# Nanobody design against a Eubacteriales prohead serine protease domain-containing protein

Target sequence: MKAEIRADGLHIVGYVNVPGRESRPVITPRGKVIEVIEQRAFQRAIGKVDNIDLKVDHERKIASTKEGSLKVYEDEVGLRAEAAILDEEVIQGAKEGKLKGWSFNMMKVVDEIEERTGKLPLRRVKDFVMTEITLALRKMPVYSSTSIELRAEEEEEVEIRTSECDTAVIDLTEAKKDTINYSECENRILQLKER

Starting nanobody (both chains are numbered sequentially, with no antibody scheme): QVQLQESGGGLVQAGGSLRLSCKASGIIFSLYDMTWYRQAPGKERELVALILETGLINTVDSVKGRFTISRDNVQNTVYLEMNNLKPEDTAVYYCNAREPGEEEEYWGQGTQVTVSS

Here is the predicted structure of the unmutated complex.
Amino acid sequence: MKAEIRADGLHIVGYVNVPGRESRPVITPRGKVIEVIEQRAFQRAIGKVDNIDLKVDHERKIASTKEGSLKVYEDEVGLRAEAAILDEEVIQGAKEGKLKGWSFNMMKVVDEIEERTGKLPLRRVKDFVMTEITLALRKMPVYSSTSIELRAEEEEEVEIRTSECDTAVIDLTEAKKDTINYSECENRILQLKER
Amino acid sequence: QVQLQESGGGLVQAGGSLRLSCKASGIIFSLYDMTWYRQAPGKERELVALILETGLINTVDSVKGRFTISRDNVQNTVYLEMNNLKPEDTAVYYCNAREPGEEEEYWGQGTQVTVSS
Repeated sequence: MKAEIRADGLHIVGYVNVPGRESRPVITPRGKVIEVIEQRAFQRAIGKVDNIDLKVDHERKIASTKEGSLKVYEDEVGLRAEAAILDEEVIQGAKEGKLKGWSFNMMKVVDEIEERTGKLPLRRVKDFVMTEITLALRKMPVYSSTSIELRAEEEEEVEIRTSECDTAVIDLTEAKKDTINYSECENRILQLKER
Repeated sequence: QVQLQESGGGLVQAGGSLRLSCKASGIIFSLYDMTWYRQAPGKERELVALILETGLINTVDSVKGRFTISRDNVQNTVYLEMNNLKPEDTAVYYCNAREPGEEEEYWGQGTQVTVSS
């Protein structure tokens, strides 16, 4: 993950997840498994929705694809996110090295389970609905969780997947400390230029 | 010499619209982050909207859904389209340019926006 402090904003870029790779053991609605997200499953998930939110710690929305503050796509490496952020807590957290990683949600998961002798089952995630990615700022990342949410008056299982990452922080504003360096003469010259 | 020139301000009734422009010269515009700030009488200058050189945008919550920032890298111009204007939007609006990785930033002289009730 790369975080650049620019003017009064933050530009963040990173890979949220890498499909085609085996997970650590995770607890899912299908039991404890090794999970692999199929290549291009993220691309299909992105195409299913009009909007994906970027949140911090699963709670506060800080960007979205619909607003133009978030860009999300799958490339040959994985699920990539780019965001322009104005949230002061996130900017300060980035300066303090507190960005821990990424997570995303999955709902309506279409999977296949392969039972394996002497190993955890392999879950291949083929398709899902993704409405949210998040930055982990204050909380330790959790590899997976399952919760039940009310959506359109129906209960729905929501799976969360989290990846820890190292963050490269670049503060492009650090050398600018003084807000005013003008004498009265310089200020008067600026006013006179308007005439 | 670097110059930023705002235009498009004026007096408008509440609920009205304005489009601010900021034309830049003396820079390689496509390399710059562009930001709109405003300053109301007796208040601190505040950020309104930004557009990164990558084209990503954001706006502060008080104007979200009403103001839209955009840029034209051919015309070296950043825009602020302001809709559903409210009296609290009354301020001098300033254009700011900064190249990522550089200390120096540039400011325009500002354009007055006045929203009457």

All structures here are models, and every effect on binding is a computed estimate that no experiment has checked.

## CDR2 and the flanks of CDR3

Round 1 makes the swap T54Q in the binder's CDR2, where threonine only grazes target H11. The variant is far inferior by the score to its parent, the starting design. It has no reliable docked model, and so light an original contact does not explain why.

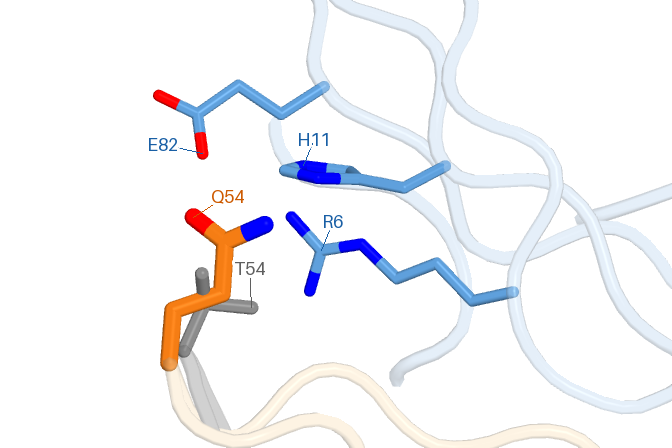
T54Q overlaid on the parent's pose, with the old side chain gray, the new one orange, and target R6, H11 and E82 blue. These views use one predicted model apiece and draw its polar contacts as dashes; only those that persist from model to model count as bonds in the text.

Round 2, L50F/T54S, changes a leucine resting on target L86 and the same threonine. Predicted affinity is lower. F50 reaches target A84 as well as L86, and S54 brushes target E82, but binder L52 loses target A84 and binder P100 loses target R6. The larger ring may displace its neighbors.

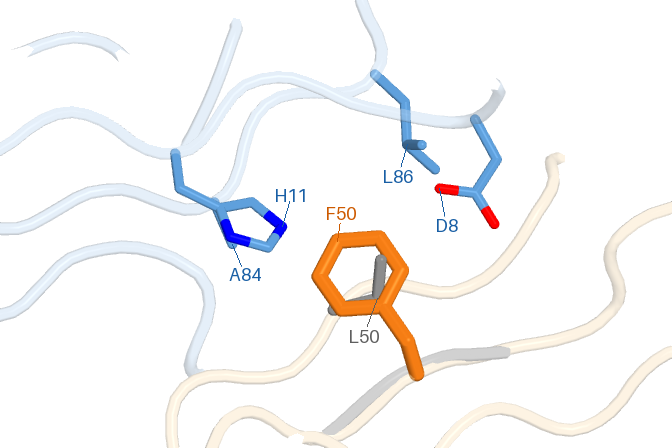
L50F beside target D8, H11, A84 and L86.

Round 3 is N58W/R98V. Binder N58 lies against target S69 and L86 and hydrogen-bonds to the backbone of A84, while R98 in CDR3 skims target A7, L172, T173 and K176. The pair is predicted to weaken binding greatly, and its placement is uncertain. Tryptophan probably cannot reproduce the small amide's bond, though either swap could be responsible.

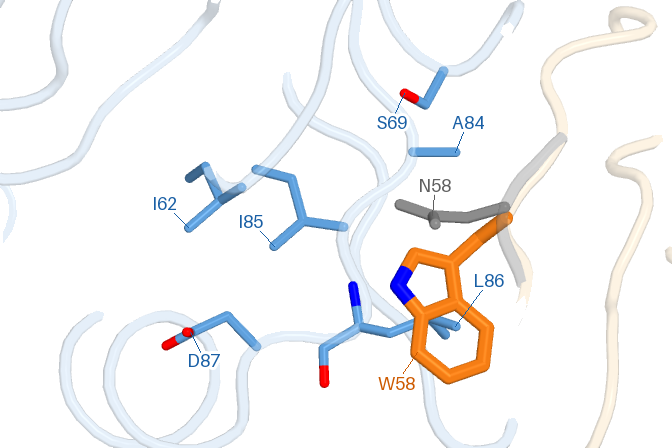
N58W overlaid on the parent's pose near target S69, A84 and L86.

In round 4, L56H/N58D replaces that asparagine and a leucine nestled against target S69, L70, E82 and A83. Predicted affinity is much lower, with no dependable pose. Histidine makes a snug position more polar, and aspartate keeps asparagine's shape but lacks its hydrogen-bond donor; both may hurt.

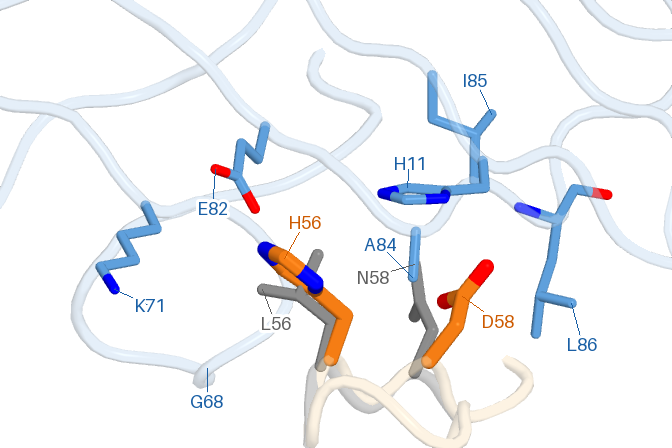
L56H/N58D overlaid on the parent's pose near target K71, E82, A84 and L86.

Round 5, L52S/R98L, alters a leucine covering target H11 and A84 along with the lightly engaged arginine. It is inferior by the score. The binder shifts, leaving S52 just within reach of target H11 and L98 of target A7. Lost nonpolar surface at 52 is a plausible cause.

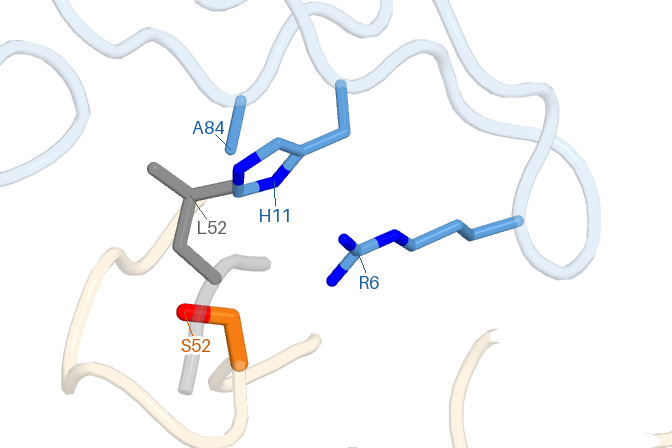
L52S with target R6, H11 and A84.

Round 6 tries T59V/E105Q, where the binder's threonine grazes target L86 and its glutamate leans on target K176. Predicted affinity is essentially unchanged, and the parent stays. V59 remains marginal and Q105 makes no lasting contact, suggesting that the K176 contact is worth little.

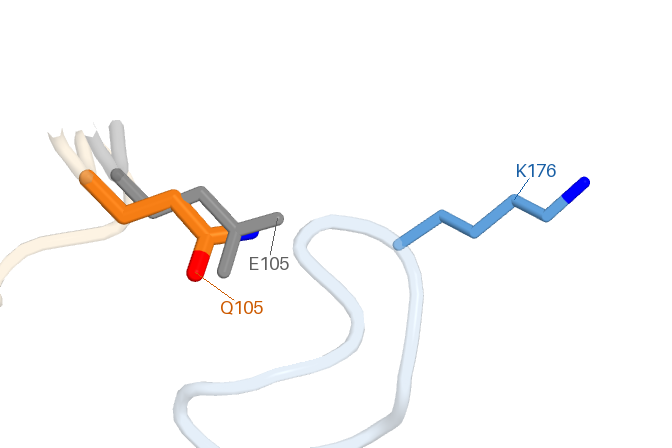
E105Q and target K176.

Round 7, N58M/R98W, again changes the asparagine bonded to target A84 and the arginine near target A7. It is far inferior by the score and cannot be docked with confidence. Methionine cannot supply the side-chain bond, but the bulky tryptophan may contribute too.

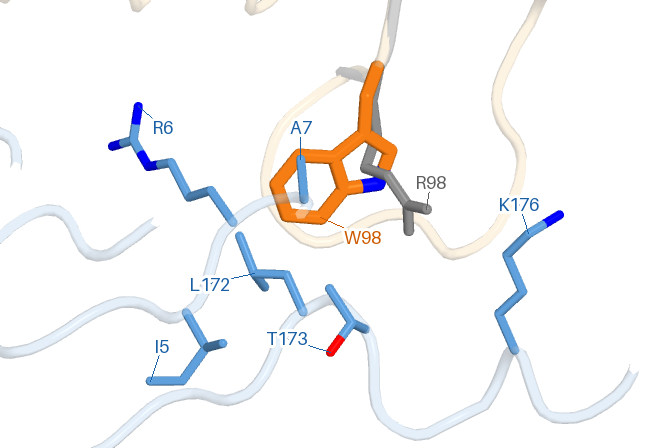
R98W overlaid on the parent's pose near target A7, L172, T173 and K176.

Round 8, L50Q/N58E, replaces two binder residues that touch target L86. Binding is predicted to weaken sharply, and no trustworthy pose emerges. A polar amide and a charge probably suit this leucine's surroundings poorly.

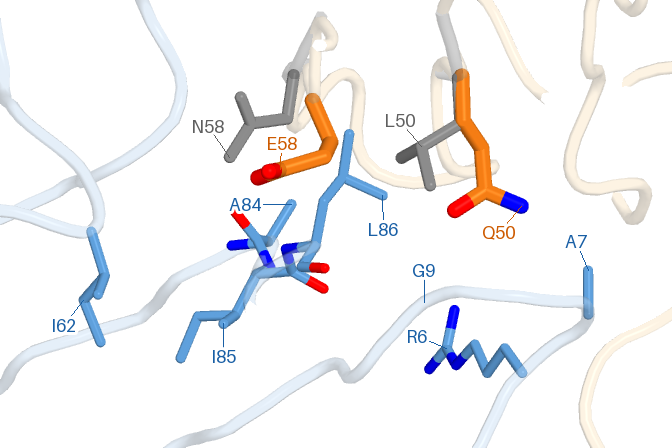
L50Q/N58E overlaid on the parent's pose near target I62, A84 and L86.

## The target's G68 loop and nearby contacts

Round 9 is I57R/P100Y. Binder I57 touches target G68 and pairs backbone to backbone with G68 and S69; P100 rests on target R6. Predicted affinity is higher, and this variant becomes the parent.

R57 keeps the pairing and adds a hydrogen bond to the backbone of target E67. Y100 hydrogen-bonds to target E4 and lies across E4, R6 and L172. Binder N58 also gains a bond to the target's I62 backbone, and binder E103 meets target K176. Both longer side chains seem to extend the interface while preserving its core, so neither can take sole credit.

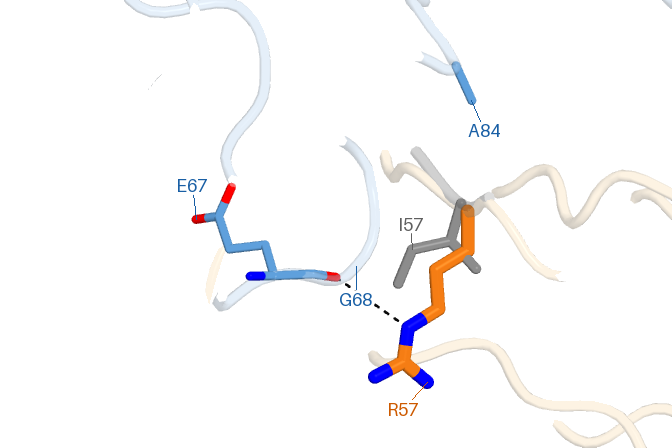
I57R with target E67, G68 and A84.

Round 10 tests L56Y alone, at the leucine seated against target S69, L70, E82 and A83. The swap is predicted to weaken binding severely, and the modeled placement becomes unreliable. Together with round 4, this suggests that the site is shaped for leucine and takes rings poorly.

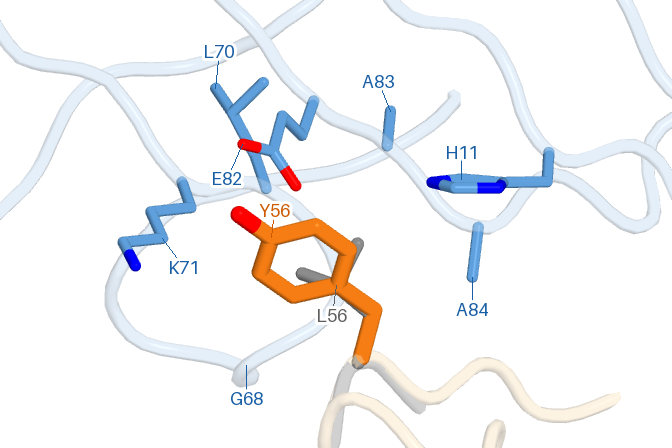
L56Y overlaid on the parent's pose near target L70, K71, E82 and A83.

Round 11, T59W/R98N, changes binder residues that only brush target L86 and T173, respectively. By the score it is far inferior. W59 grazes target E67 and L86, N98 grazes target A7, and binder Y37 meets target D8. Binder R57, however, loses its bond to target E67 and its packing against G68. Valine was tolerated at 59, so tryptophan's bulk may be disturbing this loop.

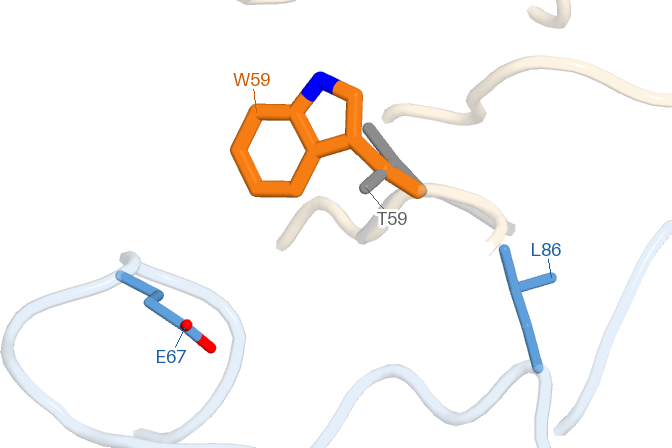
T59W beside target E67 and L86.

Round 12 is N58L/R98Y. The asparagine now bonds to the backbones of target I62 and A84, and the arginine skims target T173. Predicted affinity is far lower, with the docking unresolved. Leucine is close to asparagine in size but makes neither bond, which points to a need for polar chemistry, although the second swap clouds the comparison.

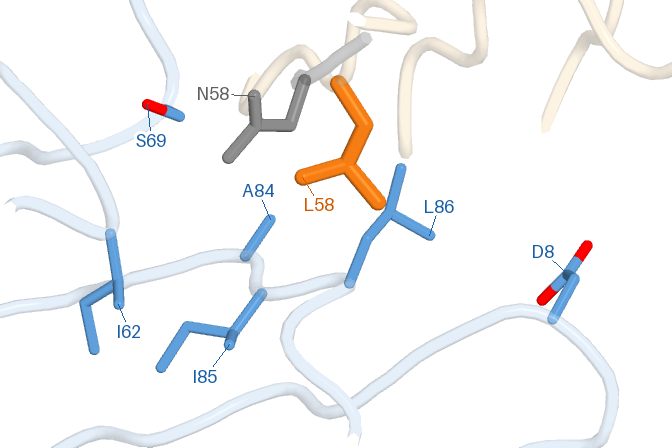
N58L among target I62, S69, A84 and L86.

## The target's R6, H11 and E82 strands

In round 13, D33T/L52F replaces a CDR1 aspartate salt-bridged to target R6 and the leucine over target H11 and A84. The pair is predicted to strengthen binding and is carried forward. T33 only brushes R6, whereas F52 spreads over target R6, L10, H11 and A84. The broad ring may more than repay the lost salt bridge.

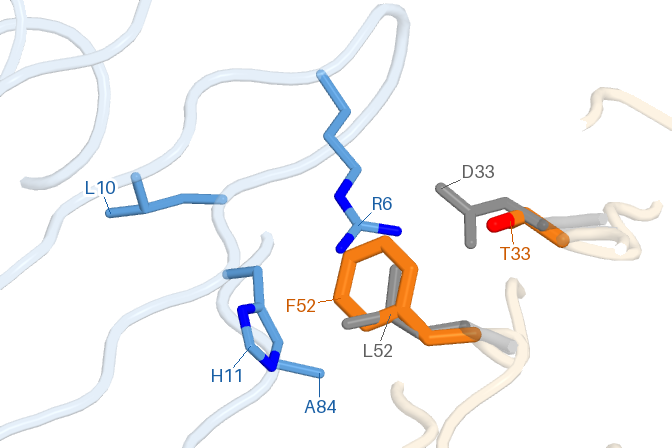
D33T/L52F with target R6, L10, H11 and A84.

Round 14, T33S/L56W, changes that threonine near target R6 and the leucine against target L70, E82 and A83. Predicted affinity is much lower. S33 grazes target R6 and D8, and W56 trades target A83 for K71. Binder R57 loses hydrogen bonds to target E67 and G68, as does binder Y37 to target D8. Another misfit at 56 is the likely cause.

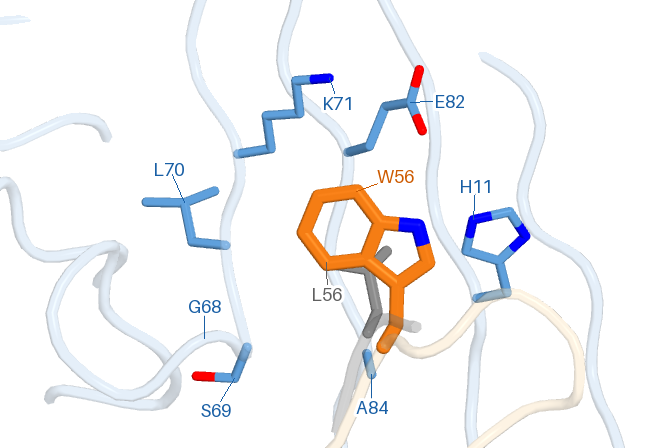
L56W near target G68, L70, K71 and E82.

Round 15, L56I/R57I, alters the same leucine and the arginine bonded to target E67, G68 and S69. It is markedly inferior by the score. I56 leaves target L70 and A83 for S69, K71 and A84, while I57 holds only G68. Binder T54 gains a bond to target E82, but binder F52 and N58 lose target L10 and I62, respectively. Even leucine's isomer may fit badly, though removing the arginine could also account for part of the drop.

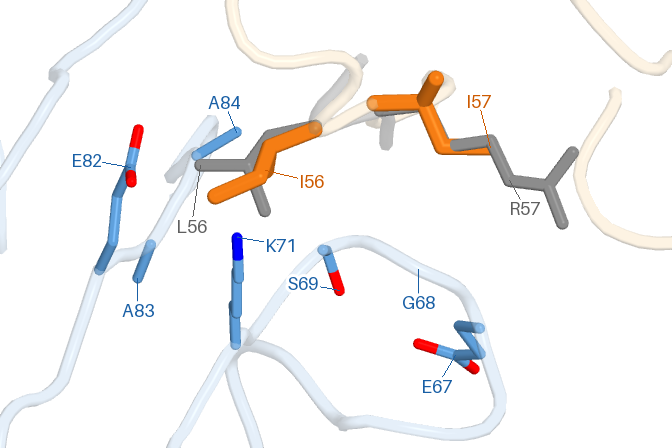
L56I/R57I with target E67, G68, S69, K71, E82 and A84.

Round 16 makes E99P, at a CDR3 glutamate with no persistent target contact. The variant is superior by the score and becomes the parent. P99 does not engage the target either, but binder T33 now hydrogen-bonds to target R6, and binder E102 lies against R6 and bonds to the target's A7 backbone. Proline probably acts indirectly, holding CDR3 in a useful shape.

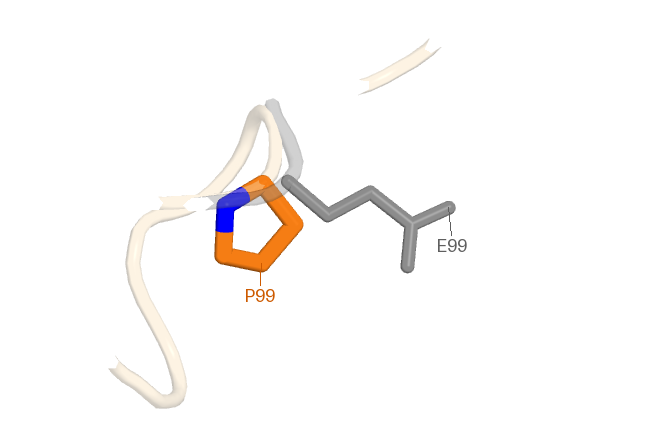
E99P, with no target residue close enough to draw.

Round 17, N58M/Y100T, replaces the asparagine bonded to target I62 and A84 and the tyrosine spanning target E4, R6 and L172. The swaps are predicted to weaken binding greatly, and the model settles on no credible pose. Losing the amide's bonds and the ring's coverage could each contribute.

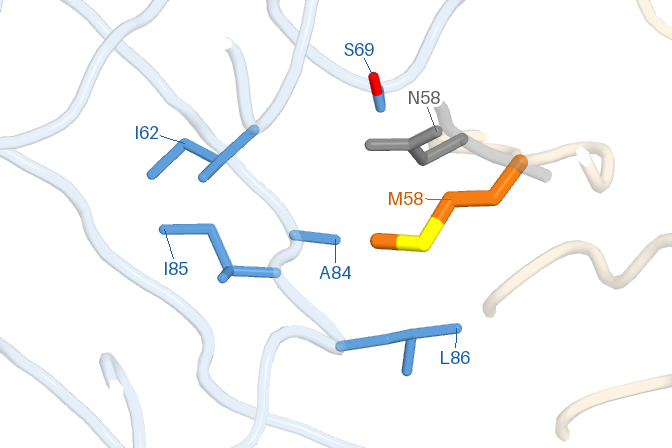
N58M near target I62, S69, A84 and L86.

Round 18, F52L, puts leucine back in place of the ring covering target R6, L10, H11 and A84. Predicted affinity is lower, so phenylalanine stays. L52 misses L10, and the binder also loses N58's packing against target A84, E102's against target R6, and a salt bridge from R98 to target D8. This single swap supports the idea that the ring helped in round 13.

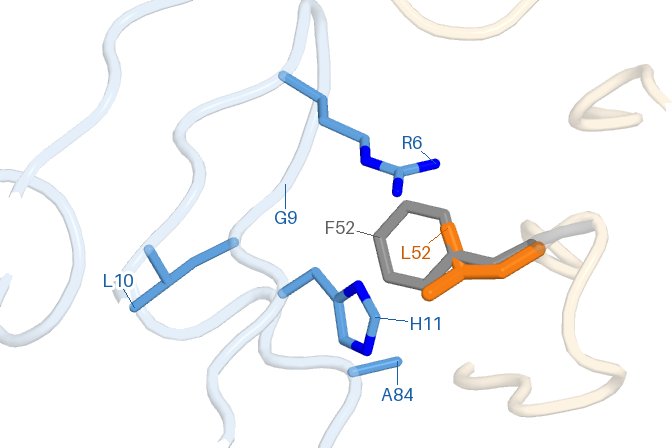
F52L with target R6, L10, H11 and A84.

## The whole interface

The best design comes from round 16 and carries D33T/L52F/I57R/E99P/P100Y. Its predicted affinity is far higher than the starting design's, and its interface is modeled with confidence.

Final sequence: QVQLQESGGGLVQAGGSLRLSCKASGIIFSLYTMTWYRQAPGKERELVALIFETGLRNTVDSVKGRFTISRDNVQNTVYLEMNNLKPEDTAVYYCNARPYGEEEEYWGQGTQVTVSS

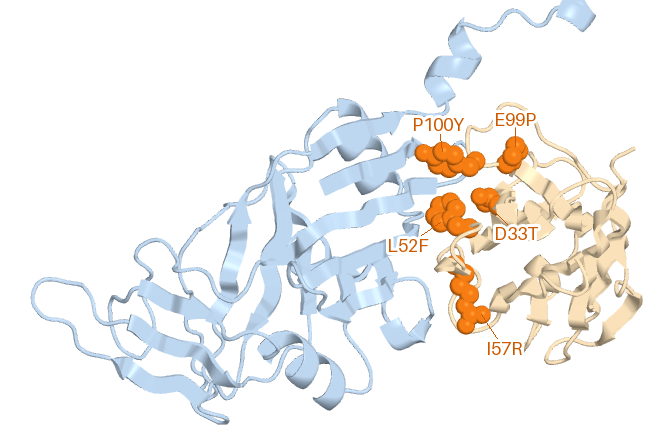
The final complex, with the target pale blue, the binder pale orange and the side chains changed from the start as orange spheres.

The predictions favor a binder anchored through CDR2. That means leucine at 56 against target L70, E82 and A83, and asparagine at 58, whose small amide bonds to the target backbone at I62 and A84. Every replacement at either position fares much worse, though 58 is never changed alone. Between them, arginine at 57 appears to suit the target's E67–S69 stretch, adding a bond to the existing backbone pairing.

Aromatic rings are favored at binder position 52, over target R6, L10, H11 and A84, and probably at 100, where tyrosine also bonds to target E4. Binder L47 and L50 give target L86 nonpolar cover, and proline at 99 seems to support CDR3. Binder E53 and R98 form salt bridges with target R6 and D8, while D33's bridge to R6 can be given up alongside L52F.

The models argue against reshaping binder position 56, removing the amide at 58 or putting glutamine at 54. Less certainly, they also disfavor rings at 50 and 59, serine at 52 and replacing R98.